An antibody Fv against ribosomal protein bL21

The starting design was an antibody Fv modelled against the strands and adjoining loops of bL21, a large ribosomal subunit protein from Prochlorococcus marinus.

Target: MAEKPAAKPKAAAAKAEAKDQSDSYAIVEASGQQFWLQPNRYYDLDRLQAAVDDTVTLENVLLIKDGKNDTTVGQPYVKGASVELKVMDHRRGPKIIVYKMRPKKKTRRKNGHRQELTRVMVQSISIDGKALS

Starting design: VH: QVQLQESGPGLVKPSQTLSLTCTVSGYSITSGYYWHWIRQHPGKGLEWIGFIYHSGSTDYNPSLKSLVTISADTSKNQFSLKLSSVTAADTAVYYCARSEWELFGYFDYWGQGTTVTVSS VL: DIQMTQSPSSVSASVGDRVTITCKASQGISSYVAWYQQKPGKAPEPLIYDASSLQSGVPSRFSGSGSGTDFTLTISSLQPEDFATYYCQQSNSFPYTFGQGTKLEIK

Here is the predicted structure of the unmutated complex.
């Protein structure tokens, strides 16, 4: 009389596990760009106002994948999702010389453009206050 | 030309604090590089201990976090490692190393290493 | 922690041989792999960063390849000075971790 549990799509899960079995990540929107964030990795964002060693929370999370292959897609943002960052460093990025392509100018104007950046370490990715592993 | 040189006692008794210093020459430690400690156990591979950025920002290997402190003395162009409560398992060659901002986890310069033995 | 498993643990080869050393990560690490050469009594020296980019001053007989979990260091024509132990290292995630090493013996 016992009905067997019917949830057995394990063959597909086993194949997916071989590729990305331990990876949690979030896709977030910051400064008009999208970032694919994984825990315990650093990323360079546009300059943030936080001090070194401060924690910064990003809430504009477009997508979360936990390590169990569950994917949550936002509309446009995943409600209750957040990514916590630790600020490591503020600096200006590499100097990029921008030349304007003007005909026959004898003197080129050199504009040293350096993007202001904040390096952050991803501390956690959470949904509804529960951190993903 | 950047040079890193480790210094400190080669013999430390169990339960004491291991203290090592890396002296950097040819470059300022405030120049935006990251300064690391890495050790190599006898007959084993290498183990990353942690780093310091000159602003005071640090991170450590979780396996050592409660025991390790990395600090910097910018007036002497040095950074240091303290490892408390040492045991025989902490016997290793200790290296200081540098990484570039763009290649944070890649160690482009290493010190020559200093051997530390933990023995009664 | 991401484990880096090197193989073989040692290899014996002759001058002029092609030698291949592999490194396998316990999870995907993109191209965030470096290779180091260590001679007896010396510190490790960088060879390759970002899986395939050759460090300045390293001979062109050294090359690296791979992405994801499987990485390879190749020495195309072994020279006597290549006797050393070789380590891979991942910089994808904290804590940074090294392989256990591959000892290359000439002869």
């Amino acid at each position: 009389m016992a009905e067997k549990p019917a949830a057995k799509p394990k063959a597909a899960a086993a194949k997916a596990e071989a590729k990305d079995q331990s990876d949690s990540y979030a896709i977030v929107e910051a400064s008009g760009q999208q970032f694919w964030l994984q825990p315990n990795r650093y990323y360079d964002l546009d300059r943030l106002q936080a001090a070194v060693d401060d924690t910064v929370t990003l809430e504009n999370v477009l997508l979360i994948k936990d390590g169990k292959n569950d994917t949550t897609v936002g509309q446009p943002y995943v409600k209750g999702a957040s990514v916590e960052l630790k600020v490591m460093d503020h600096r200006r990025g590499p100097k990029i010389i921008v030349y304007k392509m003007r005909p026959k100018k004898k003197t080129r104007r050199k504009n040293g453009h350096r993007q202001e950046l904040t390096r952050v370490m991803v501390q956690s990715i959470s949904i509804d206050g529960k951190a993903l592993s | 030309q950047v040079q890193l040189q480790e210094s400190g006692p080669g013999l430390v008794k169990p339960s004491q604090t291991l203290s090592l210093t890396c002296t950097v020459s040819g470059y300022s430690i405030t120049s935006g590089y990251y300064w690391h400690w890495i050790r190599q156990h006898p007959g084993k591979g290498l183990e990353w201990i942690g780093f310091i950025y000159h602003s005071g920002s640090t991170d450590y290997n979780p396996s050592l976090k409660s025991l390790v402190t990395i600090s910097a003395d910018t007036s002497k162009n040095q950074f240091s490692l303290k490892l408390s409560s040492v045991t025989a398992a902490d016997t290793a060659v200790y290296y200081c190393a540098r990484s570039e901002w763009e290649l944070f986890g890649y160690f482009d310069y290493w010190g020559q290493g200093t051997t530390v033995t933990v023995s009664s | 922690d991401i484990q880096m498993t090197q193989s073989p643990s040692s290899v014996s080869a002759s001058v002029g041989d092609r030698v291949t050393i592999t490194c396998k990560a316990s999870q995907g690490i993109s191209s965030y792999v470096a290779w180091y050469q260590q001679k007896p009594g010396k510190a490790p020296e960088p060879l390759i960063y970002d899986a395939s980019s050759l460090q300045s001053g390293v001979p062109s007989r050294f090359s690296g390849s791979g992405s994801g979990t499987d990485f390879t260091l190749t020495i195309s024509s072994l020279q006597p000075e290549d006797f050393a132990t070789y380590y891979c290292q991942q910089s994808n995630s904290f804590p940074y971790t090294f392989g256990q090493g591959t000892k290359l013996e000439i002869k």

All structures were predicted, and the effect of each change was inferred from the computed interface rather than measured. Numbering runs sequentially along each chain, not by an antibody scheme. Binder residues are marked heavy or light, and all others belong to the target.

In CDR-H3, heavy Trp101 lay against Asp44, Arg91 and Arg119, while heavy Phe104 covered Tyr42 and Met88. CDR-H2 added packing between heavy Phe51 and Met88, and a salt bridge between heavy Asp59 and Lys86. Light Tyr32 and light Asn92 hydrogen-bonded to Arg41, and light Phe94 paired backbone to backbone with Asn40. This design was the first template, the running best against which a mutant was judged.

1. The first mutant combined heavy F51H with light G28S/S91A. Heavy Phe51 had rested on Met88, and neither light residue had a steady contact. The predicted effect was neutral, so the template stayed. In a shifted pose, heavy His51 only grazed Met88, light Ala91 brushed Arg41, and heavy Glu102 formed a salt bridge with Arg91. The new charge pair may have offset the reduced packing.

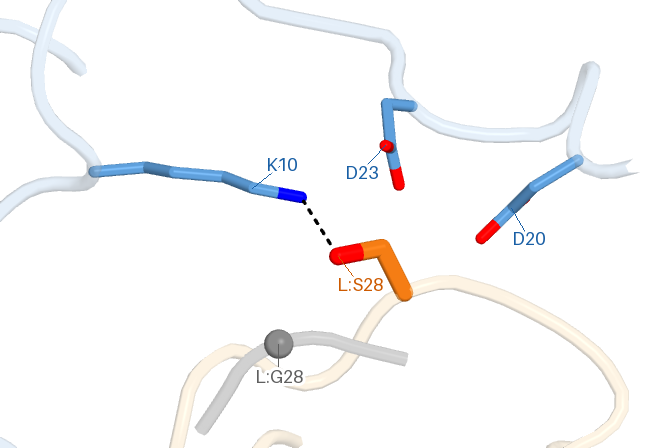
Light G28S is shown near target Lys10, Asp20 and Asp23, with the old residue gray, the new one orange and the target's residues blue. Here and below, any dashes link polar atoms that lie close in one sampled model; the discussion ignores those that don't recur across predictions.

2. Heavy W101D/F104M replaced the tryptophan lying on Asp44, Arg91 and Arg119 and the phenylalanine covering Tyr42 and Met88. The predicted effect was negative. The binder could not be placed reliably. Losing two broad rings and bringing a carboxylate near Asp44 were plausible causes, though neither change was tested alone.

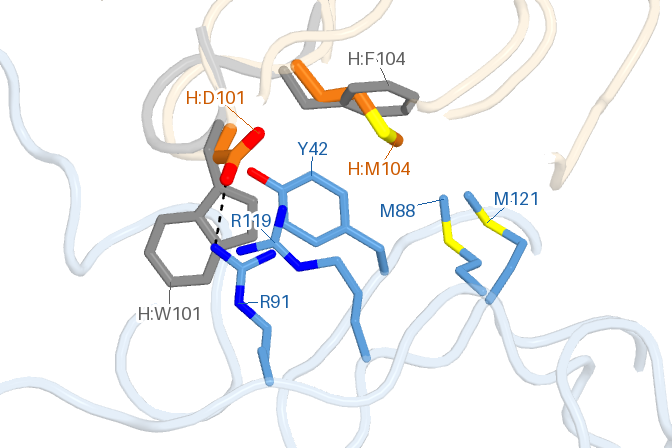
Heavy W101D/F104M is shown with target Tyr42, Met88, Arg91, Arg119 and Met121.

3. Heavy F51S/L103T came with light D50A. Of the old residues, only heavy Phe51 had a steady partner, Met88. The predicted effect was strongly negative. No dependable pose emerged, so contacts could not show which change mattered.

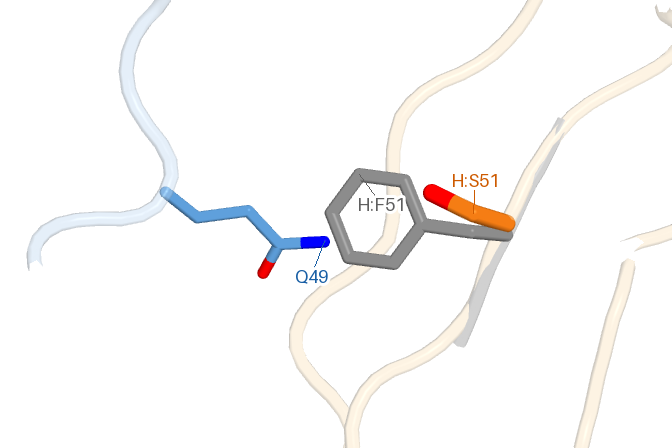
Heavy F51S is shown with target Gln49.

4. Heavy F51Y and light S91A altered the ring on Met88 and a serine with no lasting target contact. The predicted effect was positive, and this mutant became the template. Heavy Tyr51 kept the packing on Met88, while heavy Tyr34 replaced heavy Tyr53 as a hydrogen-bond partner of Asp89. Aromatic rings suit methionine's polarizable sulfur, but phenylalanine had already offered that, so the gain may have come from a small loop adjustment caused by either change.

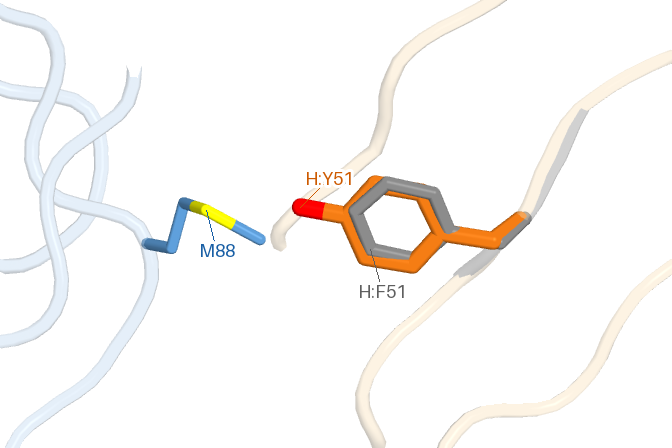
Heavy F51Y is shown with target Met88.

5. Heavy G32Y/Y51S was joined by light D50K. The backbone of heavy Gly32 had hydrogen-bonded to Arg91, heavy Tyr51 had lain on Met88, and light Asp50 had no regular partner. A strongly negative predicted effect followed. The pose was uncertain, and crowding by a tyrosine in place of glycine was just one possible cause.

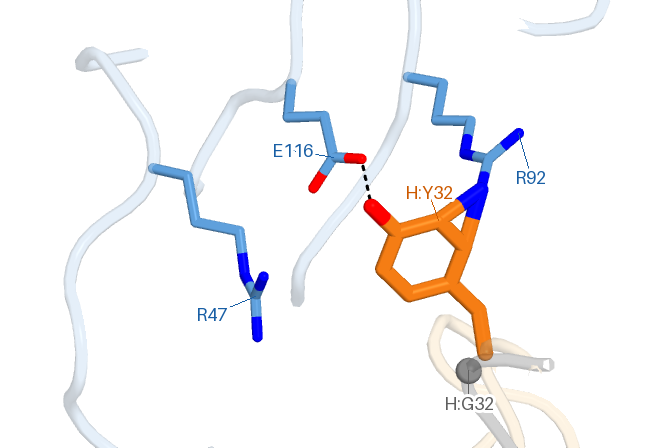
Heavy G32Y is shown with target Arg47, Arg92 and Glu116.

6. Heavy Y51S with light D50K/A91H removed the ring on Met88 and replaced two residues lacking steady contacts. Here too the predicted effect was strongly negative. No reliable placement was found. This mutant shared heavy Y51S and light D50K with the previous one, which cast suspicion on that pair without separating its members.

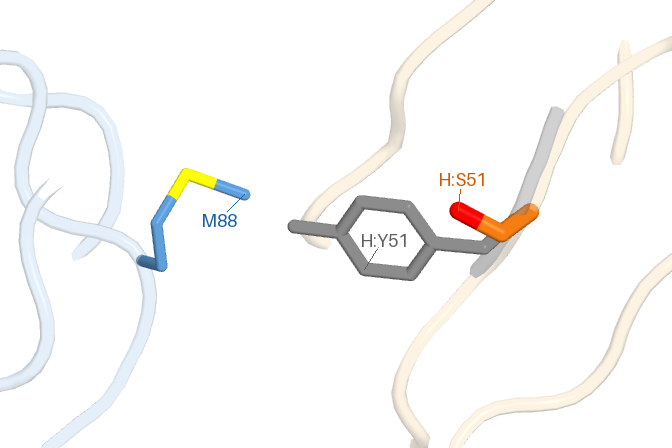
Heavy Y51S is shown with target Met88.

7. Heavy S55F and light S93D replaced two serines, the first grazing Val52 and the second resting against Asn40. Their predicted effect was strongly negative. With the pose unresolved, it could only be inferred that one site resisted bulk, the other resisted charge, or both.

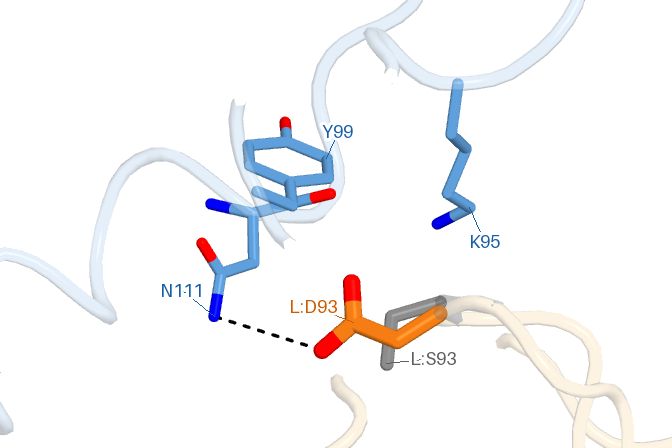
Light S93D is shown with target Lys95, Tyr99 and Asn111.

8. Heavy G32D/F104L changed the glycine whose backbone bonded to Arg91 and the ring over Tyr42 and Met88. The predicted effect was slightly positive, and both changes entered the template. Heavy Asp32 formed a salt bridge with Arg91, heavy Leu104 retained Tyr42 but not Met88, and light Tyr32 gained packing against Arg41. Pairing a carboxylate with arginine probably helped while leucine preserved a hydrophobic contact, although their contributions were not separated.

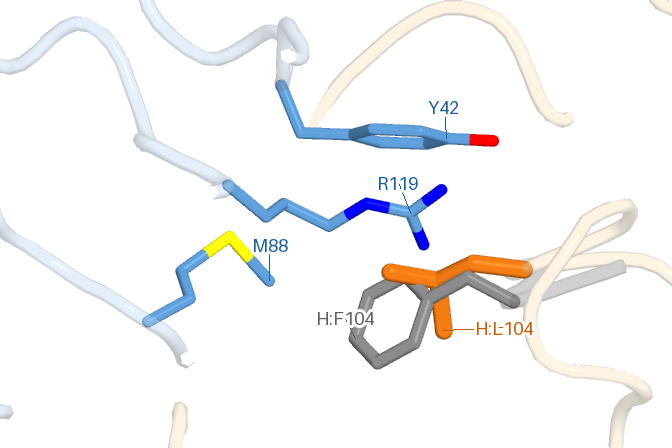
Heavy F104L is shown with target Tyr42, Met88 and Arg119.

9. Light A91Y/Y96L exchanged an alanine with no steady contact and a tyrosine that skimmed Tyr42. The predicted effect was neutral, leaving the template unchanged. Light Tyr91 just reached Arg41, and light Leu96 had no partner. The pose moved, adding heavy-chain contacts with Met1, Met101 and Arg102, but heavy Asp59 lost its salt bridge to Lys86 and heavy Trp101 its hydrogen bond to Asp89. Gains and losses apparently balanced.

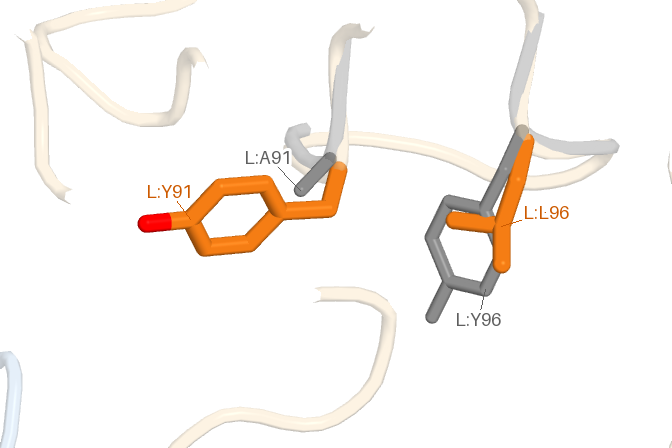
Light A91Y/Y96L is shown, with no target residue close enough to draw.

10. Heavy Y51S was paired with light D50A. Heavy Tyr51 by now only brushed Met88, and light Asp50 still had no steady contact. The predicted effect was negative. Neither new residue engaged the target, and the binder shifted, meeting Ala11, Ala12 and Ala14 while light Tyr32 lost its packing on Arg41. Since the replaced residues had touched so little, the cost was probably indirect.

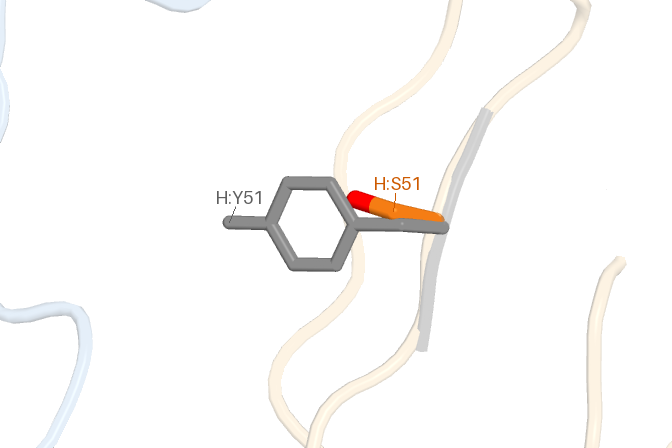
Heavy Y51S is shown, with no target residue within drawing range.

11. Heavy H54Y and light D50A changed two residues without persistent target contacts. The predicted effect was neutral, and neither was kept. In an altered pose, heavy Tyr54 grazed Asp89 and light Ala50 met Ala2. New hydrogen bonds to Arg91 and Asp53 may have compensated for lost contacts with Asp89 and Arg41, and for heavy Asp32 approaching the like charge of Asp89.

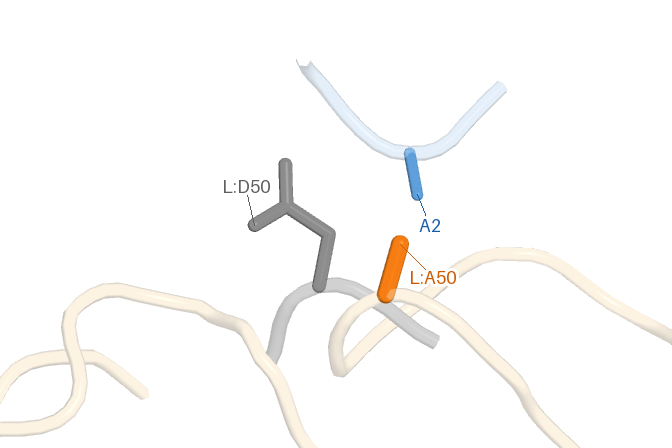
Light D50A is shown with target Ala2.

12. Heavy Y51S/E100T came with light A91Y. Among the old residues, only heavy Tyr51 had touched the target, faintly, at Met88. A slightly positive predicted effect made this the template. None of the new residues made steady contact, but the pose shifted: heavy Ser55 settled against Asp89, heavy Ser57 hydrogen-bonded to Asp53, and light Tyr32 lost its bond to Arg41. The benefit probably came from this repositioning. A ring at heavy position 51 was thus dispensable here, and every earlier mutant with serine there had also replaced light Asp50.

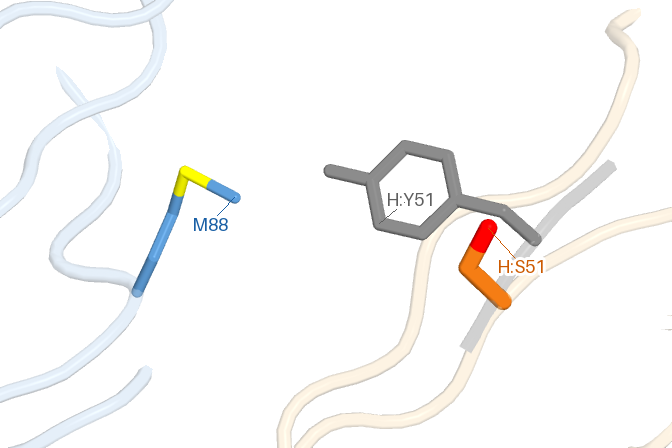
Heavy Y51S is shown with target Met88.

13. Next came heavy S55H/T58D/E102F. Heavy Ser55 had fitted against Val52 and Asp89 and hydrogen-bonded to the Met88 backbone, the backbone of heavy Thr58 had bonded to Lys86, and heavy Glu102 had skimmed Tyr42. The predicted effect was strongly negative. No trustworthy pose remained. As in mutant 7, a larger residue at heavy position 55 may not have fitted, but the accompanying changes could also have been responsible.

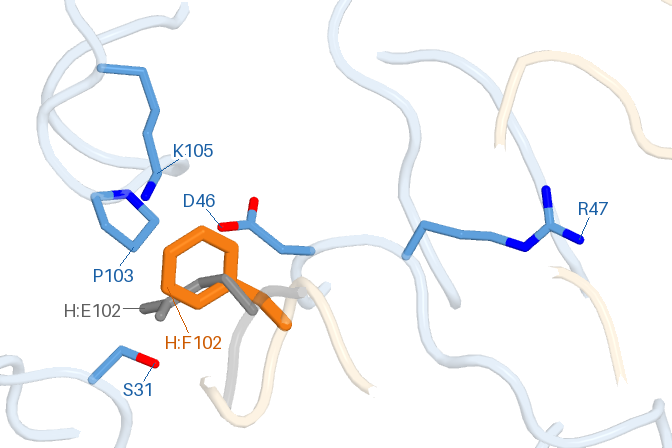
Heavy E102F is shown with target Ser31, Asp46, Arg47, Pro103 and Lys105.

14. Heavy H54T replaced a histidine lying against Asp89. Its predicted effect was neutral, and the template was retained. Heavy Thr54 hydrogen-bonded to Asp89, and a shift in pose added contacts with Tyr42, Gln21 and Ser22. The hydroxyl seemed to serve the carboxylate about as well as the histidine had.

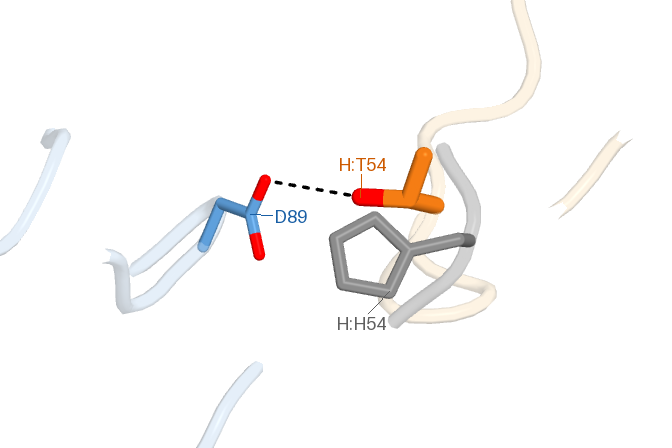
Heavy H54T is shown with target Asp89.

The best design was mutant 12, carrying heavy G32D/F51S/E100T/F104L and light S91Y relative to the start. The cumulative predicted effect was strongly positive, although confidence in the modelled interface was only moderate.

Final design: VH: QVQLQESGPGLVKPSQTLSLTCTVSGYSITSDYYWHWIRQHPGKGLEWIGSIYHSGSTDYNPSLKSLVTISADTSKNQFSLKLSSVTAADTAVYYCARSTWELLGYFDYWGQGTTVTVSS VL: DIQMTQSPSSVSASVGDRVTITCKASQGISSYVAWYQQKPGKAPEPLIYDASSLQSGVPSRFSGSGSGTDFTLTISSLQPEDFATYYCQQYNSFPYTFGQGTKLEIK

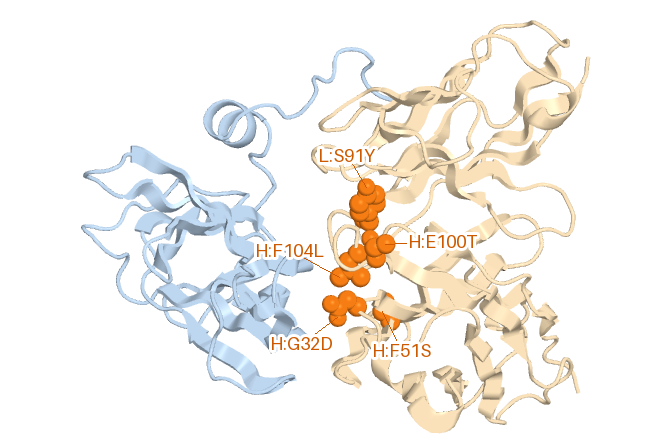
The final complex is shown with the target pale blue, the binder pale orange and the side chains that differ from the start as orange spheres.

Taken together, the predictions favored a broad aromatic at heavy 101 across Asp44, Arg91 and Arg119, a hydrophobic residue at heavy 104 against Tyr42, and carboxylates at heavy 32 and 59 facing Arg91 and Lys86. Small polar residues at heavy 55 and 57 met the Met88 backbone and Asp53, while heavy 54 accepted histidine or threonine beside Asp89. Light Asn92, light Ser93 and light Phe94 held Asn40, Arg41 and Met121, partly through backbone bonds.

The predictions disfavored mutants that removed both rings at heavy 101 and 104, enlarged heavy 55, charged light 93, or combined serine at heavy 51 with loss of light Asp50. Each of these cautions came from changes made together, so none established the cost of a single substitution.